# Exploring a minibinder's interface with an amidase

The binder covers a mixed surface on its target, an N-acetylmuramoyl-L-alanine amidase from the FCB group of bacteria. Helices near the target's N-terminus present hydrophobic side chains, while neighbouring loops offer histidines, arginines and backbone groups.

Target sequence, possibly a single domain: MQTCASWLKENRFELPGITDEELEELGGPPEGSVYTRIVKVTRLVLHHSATETGCARVFRCLHRACNGWADIGYHYVIGNGTLSGDGELEKGRPEWAVGAHARRNNDDSIGICLVGNMERHPPTEKQLLALGELMHRLMSDHGIGRGGIYLHGELKECSTHCPGRYFDHDTVDAALAER

Starting binder, 94 residues: KKMSKKAIKKVLRYLFVIIAIFKKAPKKFRKELKKLIIEQLKEEFDISEDEEKKLEELLDKLDEEMDDGNGEDSDTTTVQEFMQFLEDLVKKEE

Modelled complex:
């Protein structure tokens, strides 16, 4: 009869080191296409990472290795100066691909993640500038009005405080007002 | 204050191992594994009673998500909340 302890030994789980090379491999673009195509983009969904550090490469590594997903769940990541530049726009999943960022709301939306824990503080000024530029472009490209921009936690079937209490609709309006 | 690259690698090492163990283990071992994970982290870090309680909540939430079987029709919040928890623990060592 297999016990928990014997299972651990048989499967040889230890706390391994992860190298820069392993992070590079896991965080790089996936080989081959495993995406479902979005029929029509009608919404933008805004997220914080809920981590103080990060970048697209780290989140891709996390989502592929830990969640078992084909690729990072977000379409865009905006850095906060920790592992990518403050306000640096990084690409995630191709914009035409169904994401994995908002349960039951992925089929028609683009997911945008700002690195940071916005339960603790607002986005940086450079993050808001980059967000505003990105939202204006996506709104124009997809014919999306202001009412098509959602915070993750206000979506049906999404039980979350994302993108954090310091990243609300006033924050979104401030980002859109920046030129 | 930014974490060093060394500290971030430590966070990711703990995160990957813990989640891989938790996801690969037979369902019958999950309760015991949650307990072993908590004991391992308490051996490595100075974990307060409040932090232990939060860790238990996060592990329970991960357990629930694996039972739901939602695949990619999901969101990214839980694993990143766990990453933040580990960031806070590692940052205390610095």
């Amino acid at each position: 009869m297999q016990t928990c302890a014997s299972w651990l030994k048989e499967n040889r789980f230890e706390l391994p080191g992860i190298t820069d090379e392993e992070l590079e491999e896991l965080g790089g673009p996936p080989e081959g296409s495993v995406y479902t195509r979005i029929v029509k983009v009608t919404r933008l969904v805004l997220h914080h990472s809920a981590t103080e550090t990060g970048c697209a490469r780290v989140f891709r590594c996390l989502h592929r290795a830990c969640n078992g997903w084909a690729d990072i769940g977000y379409h865009y990541v905006i850095g906060n100066g920790t592992l990518s530049g403050d306000g640096e726009l990084e690409k995630g999943r191709p914009e035409w691909a169904v994401g994995a960022h908002a349960r039951r709301n992925n089929d028609d939306s683009i997911g945008i993640c700002l690195v940071g824990n916005m339960e603790r503080h607002p986005p940086t000024e450079k993050q808001l500038l980059a967000l505003g530029e990105l939202m204006h472009r996506l709104m124009s490209d997809h014919g999306i009005g202001r009412g098509g921009i959602y915070l993750h936690g206000e979506l049906k079937e999404c039980s979350t405080h994302c993108p954090g209490r310091y990243f609300d609709h006033d924050t979104v309006d401030a980002a859109l007002a920046e030129r | 204050k930014k974490m060093s690259k060394k500290a971030i690698k430590k966070v990711l090492r703990y995160l990957f191992v813990i989640i891989a163990i938790f996801k690969k283990a037979p369902k019958k071992f999950r309760k015991e594994l949650k307990k072993l994970i908590i004991e391992q982290l308490k051996e490595e870090f100075d974990i307060s009673e409040d932090e232990e309680k939060k860790l238990e909540e996060l592990l329970d939430k991960l357990d629930e998500e694996m039972d739901d079987g939602n695949g990619e029709d999901s969101d990214t919040t839980t694993v990143q909340e766990f990453m933040q928890f580990l960031e806070d623990l590692v940052k205390k060592e610095e």

All structures and effects on binding described here come from computational prediction, not from laboratory measurement. Each variant carries substitutions in the binder and is compared with the template, the best design so far, which it replaces only by outperforming it.

## I19L + L36I

Q: Binder I19, in the first helix, rests on target C66, while L36, in the second, grazes target C4 and L8. What happens when each becomes its isomer?

A: The variant underperforms in silico. L19 still meets target C66 and I36 packs against target L8, but binder K23 loses its hydrogen bond to the C66 backbone. Shifted branching may disturb the fit, though neither substitution can be singled out.

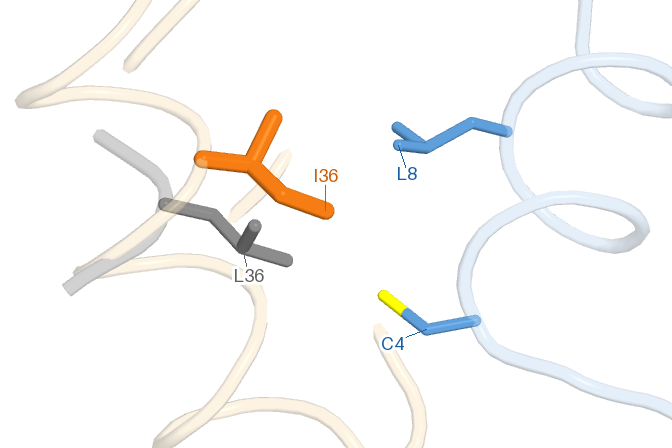
L36I beside target C4 and L8, with the old side chain gray, the new one orange and target residues blue. Throughout, dashed lines are the polar contacts of just the one model drawn; the text follows the consensus of the predictions, so the two can differ.

## D75P

Q: Binder D75 lies in a long loop, against target H152. How does proline fare there?

A: It performs on a par with the template in silico and is not kept. P75 only brushes target N67, W69 and R103, and binder T76 loses its hydrogen bond to target Y74. Any benefit from a stiffer loop may be offset by that loss.

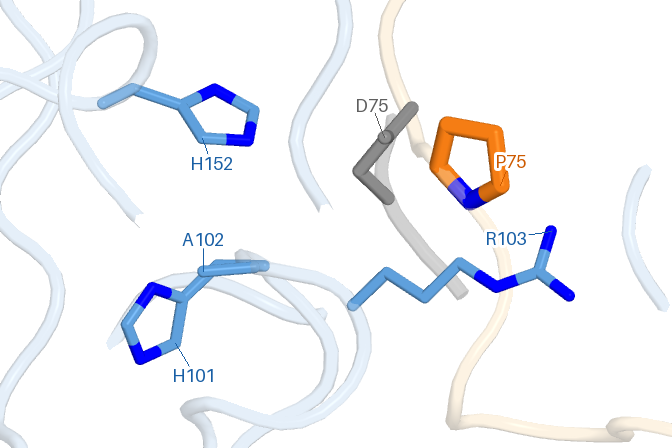
D75P with target H101, A102, R103 and H152.

## I21Y + D75P

Q: Binder I21, in the first helix, touches target L8, and D75 touches target H152. What does tyrosine at 21 do alongside the loop proline?

A: This pair outperforms the template in silico and takes its place. Y21 lies against target W7, L8 and F13, while P75 settles on target W69, A100, H101 and A102. Since proline alone is neutral, the aromatic ring probably helps by meeting aromatic neighbours, though the substitutions may cooperate.

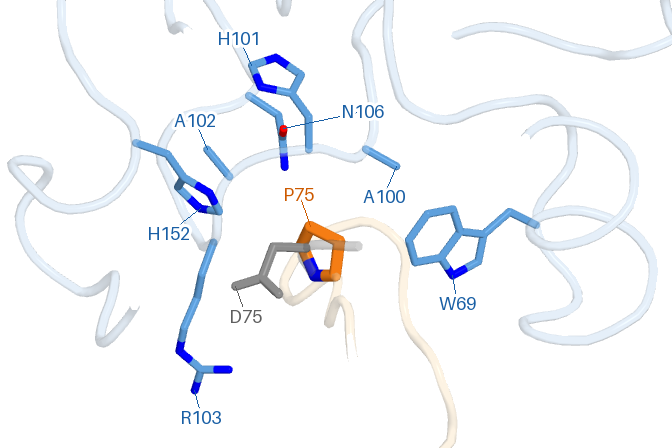
D75P with target W69, A100 to R103, N106 and H152.

## S74E

Q: In the binder loop, S74 touches and hydrogen-bonds to target R103. Does glutamate suit that positive neighbour?

A: The variant underperforms by a wide margin in silico. E74 touches R103 without the hydrogen bond, and backbone bonds from binder E72 to target N106 and binder D73 to target R104 disappear. The longer side chain seems to displace the loop.

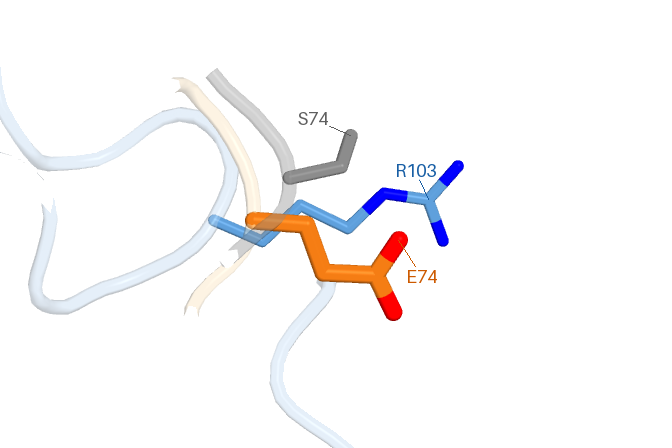
S74E beside target R103.

## T77E

Q: Binder T77, further along the loop, has no stable partner on the target. What does glutamate do here?

A: It outperforms the template in silico and is carried forward with I21Y + D75P. E77 hydrogen-bonds to target H152 and T160. Its carboxylate apparently reaches polar groups that the shorter threonine cannot.

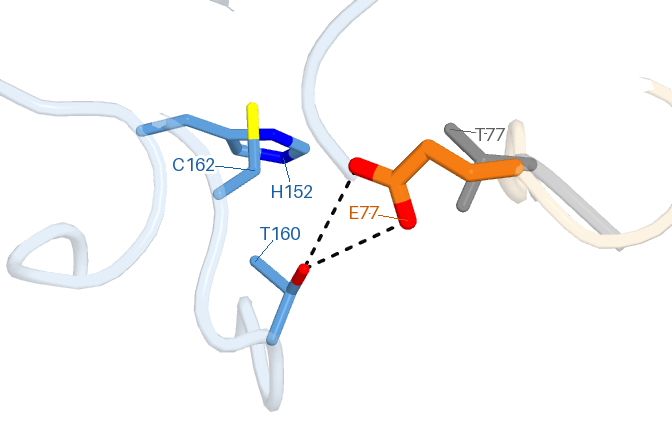
T77E with target H152, T160 and C162.

## E72L + E77L

Q: Binder E72 forms a salt bridge with target R93, lies against W69 and A100, and hydrogen-bonds to A70 and N106. Binder E77 bonds to target H152 and T160. How do leucines compare?

A: In silico, they underperform heavily. L72 is left with a backbone bond to target W69, and L77 simply rests on target C162. Leucine cannot reproduce a carboxylate's bonds, which probably explains the drop, although each position's share is unknown.

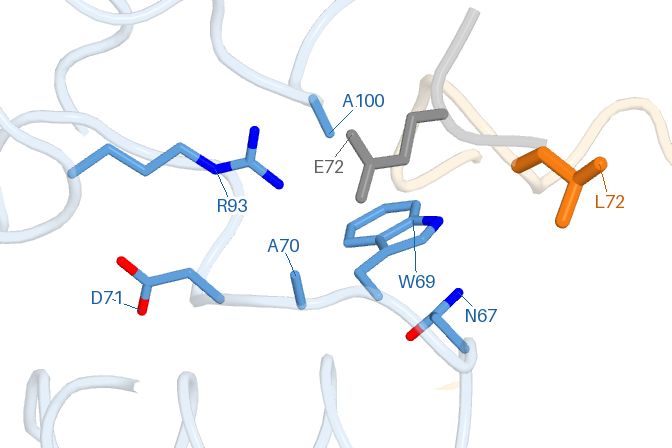
E72L among target N67, W69, A70, D71, R93 and A100.

## R13K

Q: Binder R13, in the first helix, only skims target P16. Does the choice of positive side chain matter?

A: The variant ties with the template in silico and is set aside. K13 makes no lasting contact, suggesting that this position contributes little to the interface.

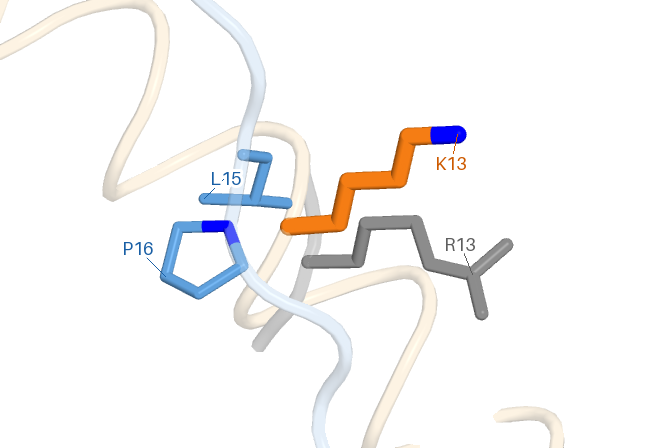
R13K near target L15 and P16.

## L12M + L36F

Q: Binder L12, in the first helix, meets target L23, and binder L36 meets target L8. What follows from methionine and phenylalanine?

A: Performance in silico is essentially unchanged, so the template stays. M12 lies against target V58 and C61 instead, while F36 retains target L8. One hydrophobic arrangement seems to replace another of similar worth.

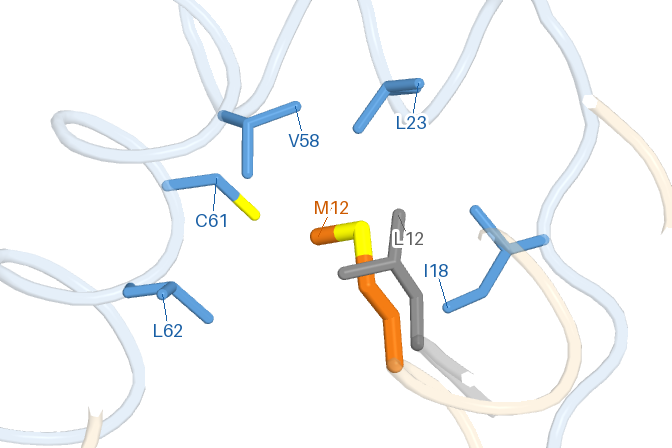
L12M with target I18, L23, V58, C61 and L62.

## Y21L + K91L

Q: In the template, binder Y21 packs against target W7 and F13 and hydrogen-bonds to the backbone of target R12 and E14. Binder K91, in the last helix, grazes target E52. What if both become leucine?

A: The pair underperforms in silico. L21 merely brushes target L8 and L15, and L91 finds no regular partner. Losing tyrosine's ring and hydroxyl is the likelier cause, but K91L may contribute.

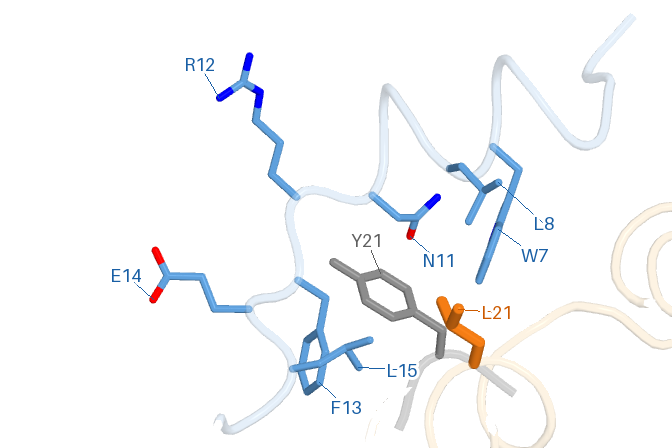
Y21L with target W7, L8 and N11 to L15.

## I8R + V79I

Q: Binder I8, in the first helix, sits on target T53 and L83. Binder V79, in the last helix, sits on target L62 and C66. How do arginine and isoleucine fare?

A: The variant underperforms sharply in silico. I79 keeps valine's partners, but R8 makes only slight contact, and binder K2 loses its bond to the target G81 backbone. A long, charged side chain may fit poorly at 8, though crowding at 79 remains possible.

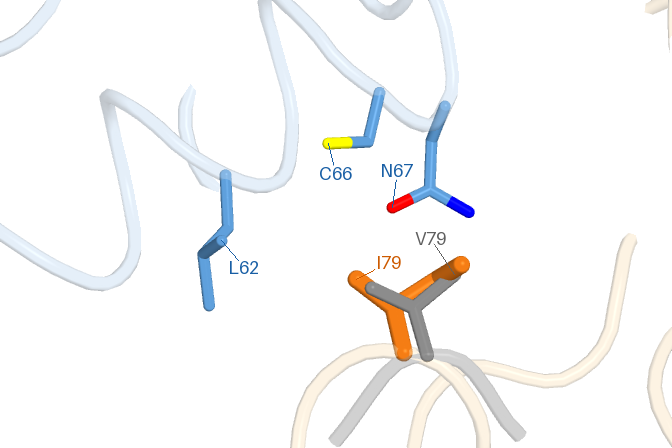
V79I beside target L62, C66 and N67.

## L15K + L36Q

Q: Binder L15, in the first helix, lightly touches target L62, while binder L36 rests on target L8. What is the effect of polar replacements?

A: They underperform the template in silico. K15 just reaches target T51, and Q36 only skims target C4 and L8. The leucines may supply hydrophobic cover or support the binder's fold; this pairing cannot show which matters.

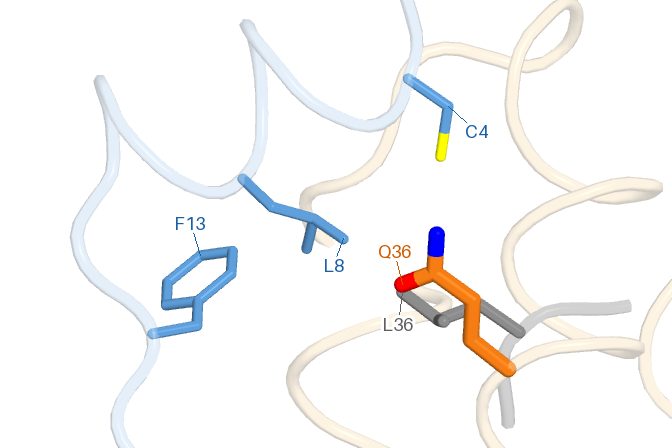
L36Q with target C4, L8 and F13.

## P26L + E72R

Q: Binder P26, between the first two helices, lies on target W7, and binder E72 pairs with target R93. What do leucine and a charge reversal bring?

A: In silico, the variant underperforms severely. L26 leaves W7, and R72 loses the salt bridge, only grazing target W69 and A100. Repulsion from R93 is plausible, as is a change in the turn once proline is gone.

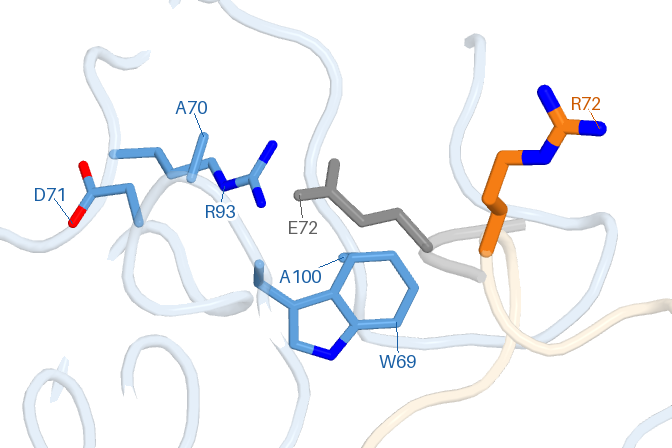
E72R among target W69, A70, D71, R93 and A100.

## I19L + G71A

Q: Binder I19 contacts target C66, and G71, in the long loop, brushes target W69. How do leucine and alanine do together?

A: They underperform greatly in silico. L19 retains C66 and A71 makes a backbone bond to W69, but the loop's backbone bonds to target R104 and N106 vanish. The loop may need glycine's conformational freedom, although I19L also appears in an earlier underperforming pair.

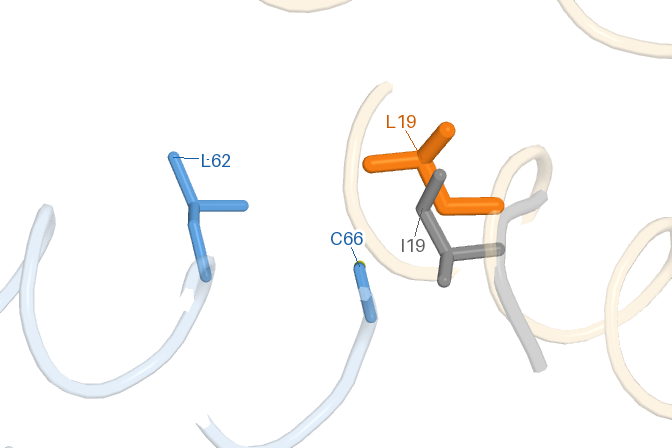
I19L beside target L62 and C66.

## L36E + E87V

Q: Binder L36 touches target L8, while E87, in the last helix, hydrogen-bonds to the side chain and backbone of target T53. What if the first becomes acidic and the second hydrophobic?

A: The result underperforms by a large margin in silico. E36 still meets L8, but V87 makes no hydrogen bond to T53, and binder I8 loses that residue too. Both a missing polar anchor and a charge against leucine could be costly.

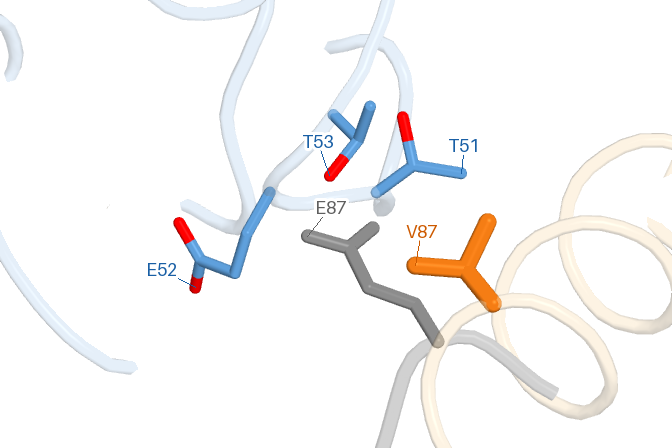
E87V with target T51, E52 and T53.

## E72Q + E87D

Q: Binder E72 bridges to target R93, and binder E87 bonds to target T53. How do their close chemical relatives perform?

A: This variant underperforms steeply in silico. Q72 has no consistent target contact, and D87 hardly reaches T53. Charge may matter at 72 and length at 87, but the two effects are not separated.

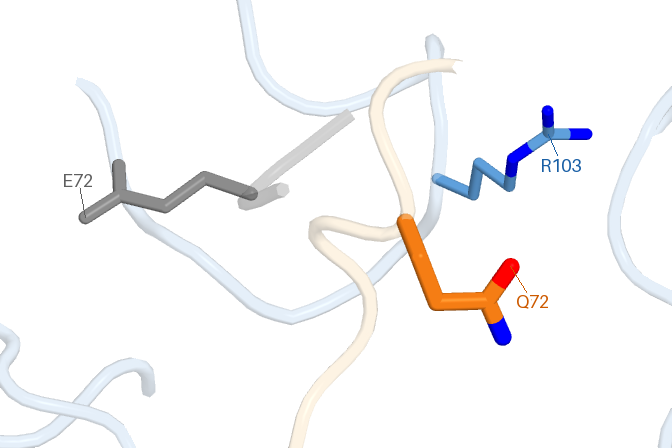
E72Q with target R103, the old binder laid onto the new pose.

## S74E

Q: Binder S74 still hydrogen-bonds to target R103. How does glutamate fare now that the template carries T77E?

A: Again it underperforms heavily in silico. This time E74 forms a salt bridge with R103, bonds to target H152 and touches target H101 and A102. Yet the loop's backbone bonds from E72 to target N106 and D73 to target R104 are lost as before, suggesting that loop placement outweighs the added contacts.

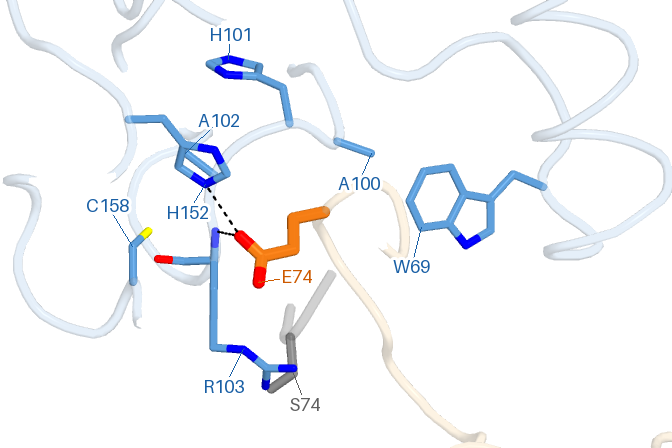
S74E with target W69, A100 to R103, H152 and C158, the old binder laid onto the new pose.

## Q80H

Q: Binder Q80, in the last helix, hydrogen-bonds to target H63, Y74 and the S49 backbone. What does histidine do in its place?

A: It underperforms in silico. H80 keeps the bonds to S49 and H63 and packs against target F59 and Y74, but no longer hydrogen-bonds to Y74. Binder S74 also releases target R103, so the rigid ring may shift the nearby loop.

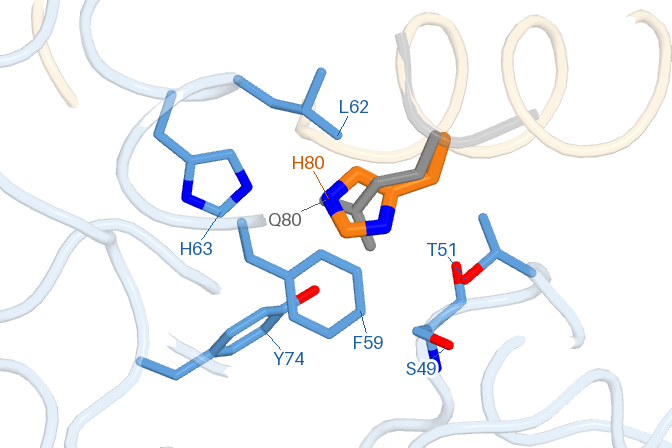
Q80H among target S49, T51, F59, L62, H63 and Y74.

## What the target wants from a binder

The best design carries I21Y + D75P + T77E. It far outperforms the starting binder in silico, and its interface is predicted with confidence.

Final sequence: KKMSKKAIKKVLRYLFVIIAYFKKAPKKFRKELKKLIIEQLKEEFDISEDEEKKLEELLDKLDEEMDDGNGEDSPTETVQEFMQFLEDLVKKEE

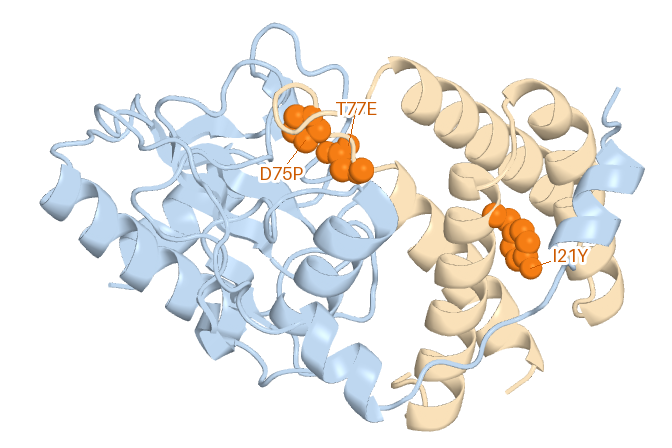
The final complex, with the target pale blue, the binder pale orange and side chains that differ from the start as orange spheres.

On the target's hydrophobic face, the predictions favor nonpolar binder residues: I8 on target T53 and L83, F16, I19 and V79 around target C66, and L36 on target L8. Binder Y21, P26 and F29 surround target W7, with tyrosine supplying both a ring and backbone-binding hydroxyl. Some positions, including F16 and F29, are supported only by their modelled contacts.

On the polar face, the predictions favor binder glutamates at 72 for target R93, at 77 for target H152 and T160, and at 87 for target T53, plus glutamine at 80. Binder G71, a small S74 and P75 accompany a loop shape that bonds to target R104 and N106.

The predictions argue against glutamate at binder position 74 and histidine at 80. Less certainly, since the evidence comes from paired substitutions, they discourage replacing the anchoring glutamates or putting polar side chains at binder positions 8, 15 and 36. An added contact appears worthwhile only when the loop keeps its existing hold.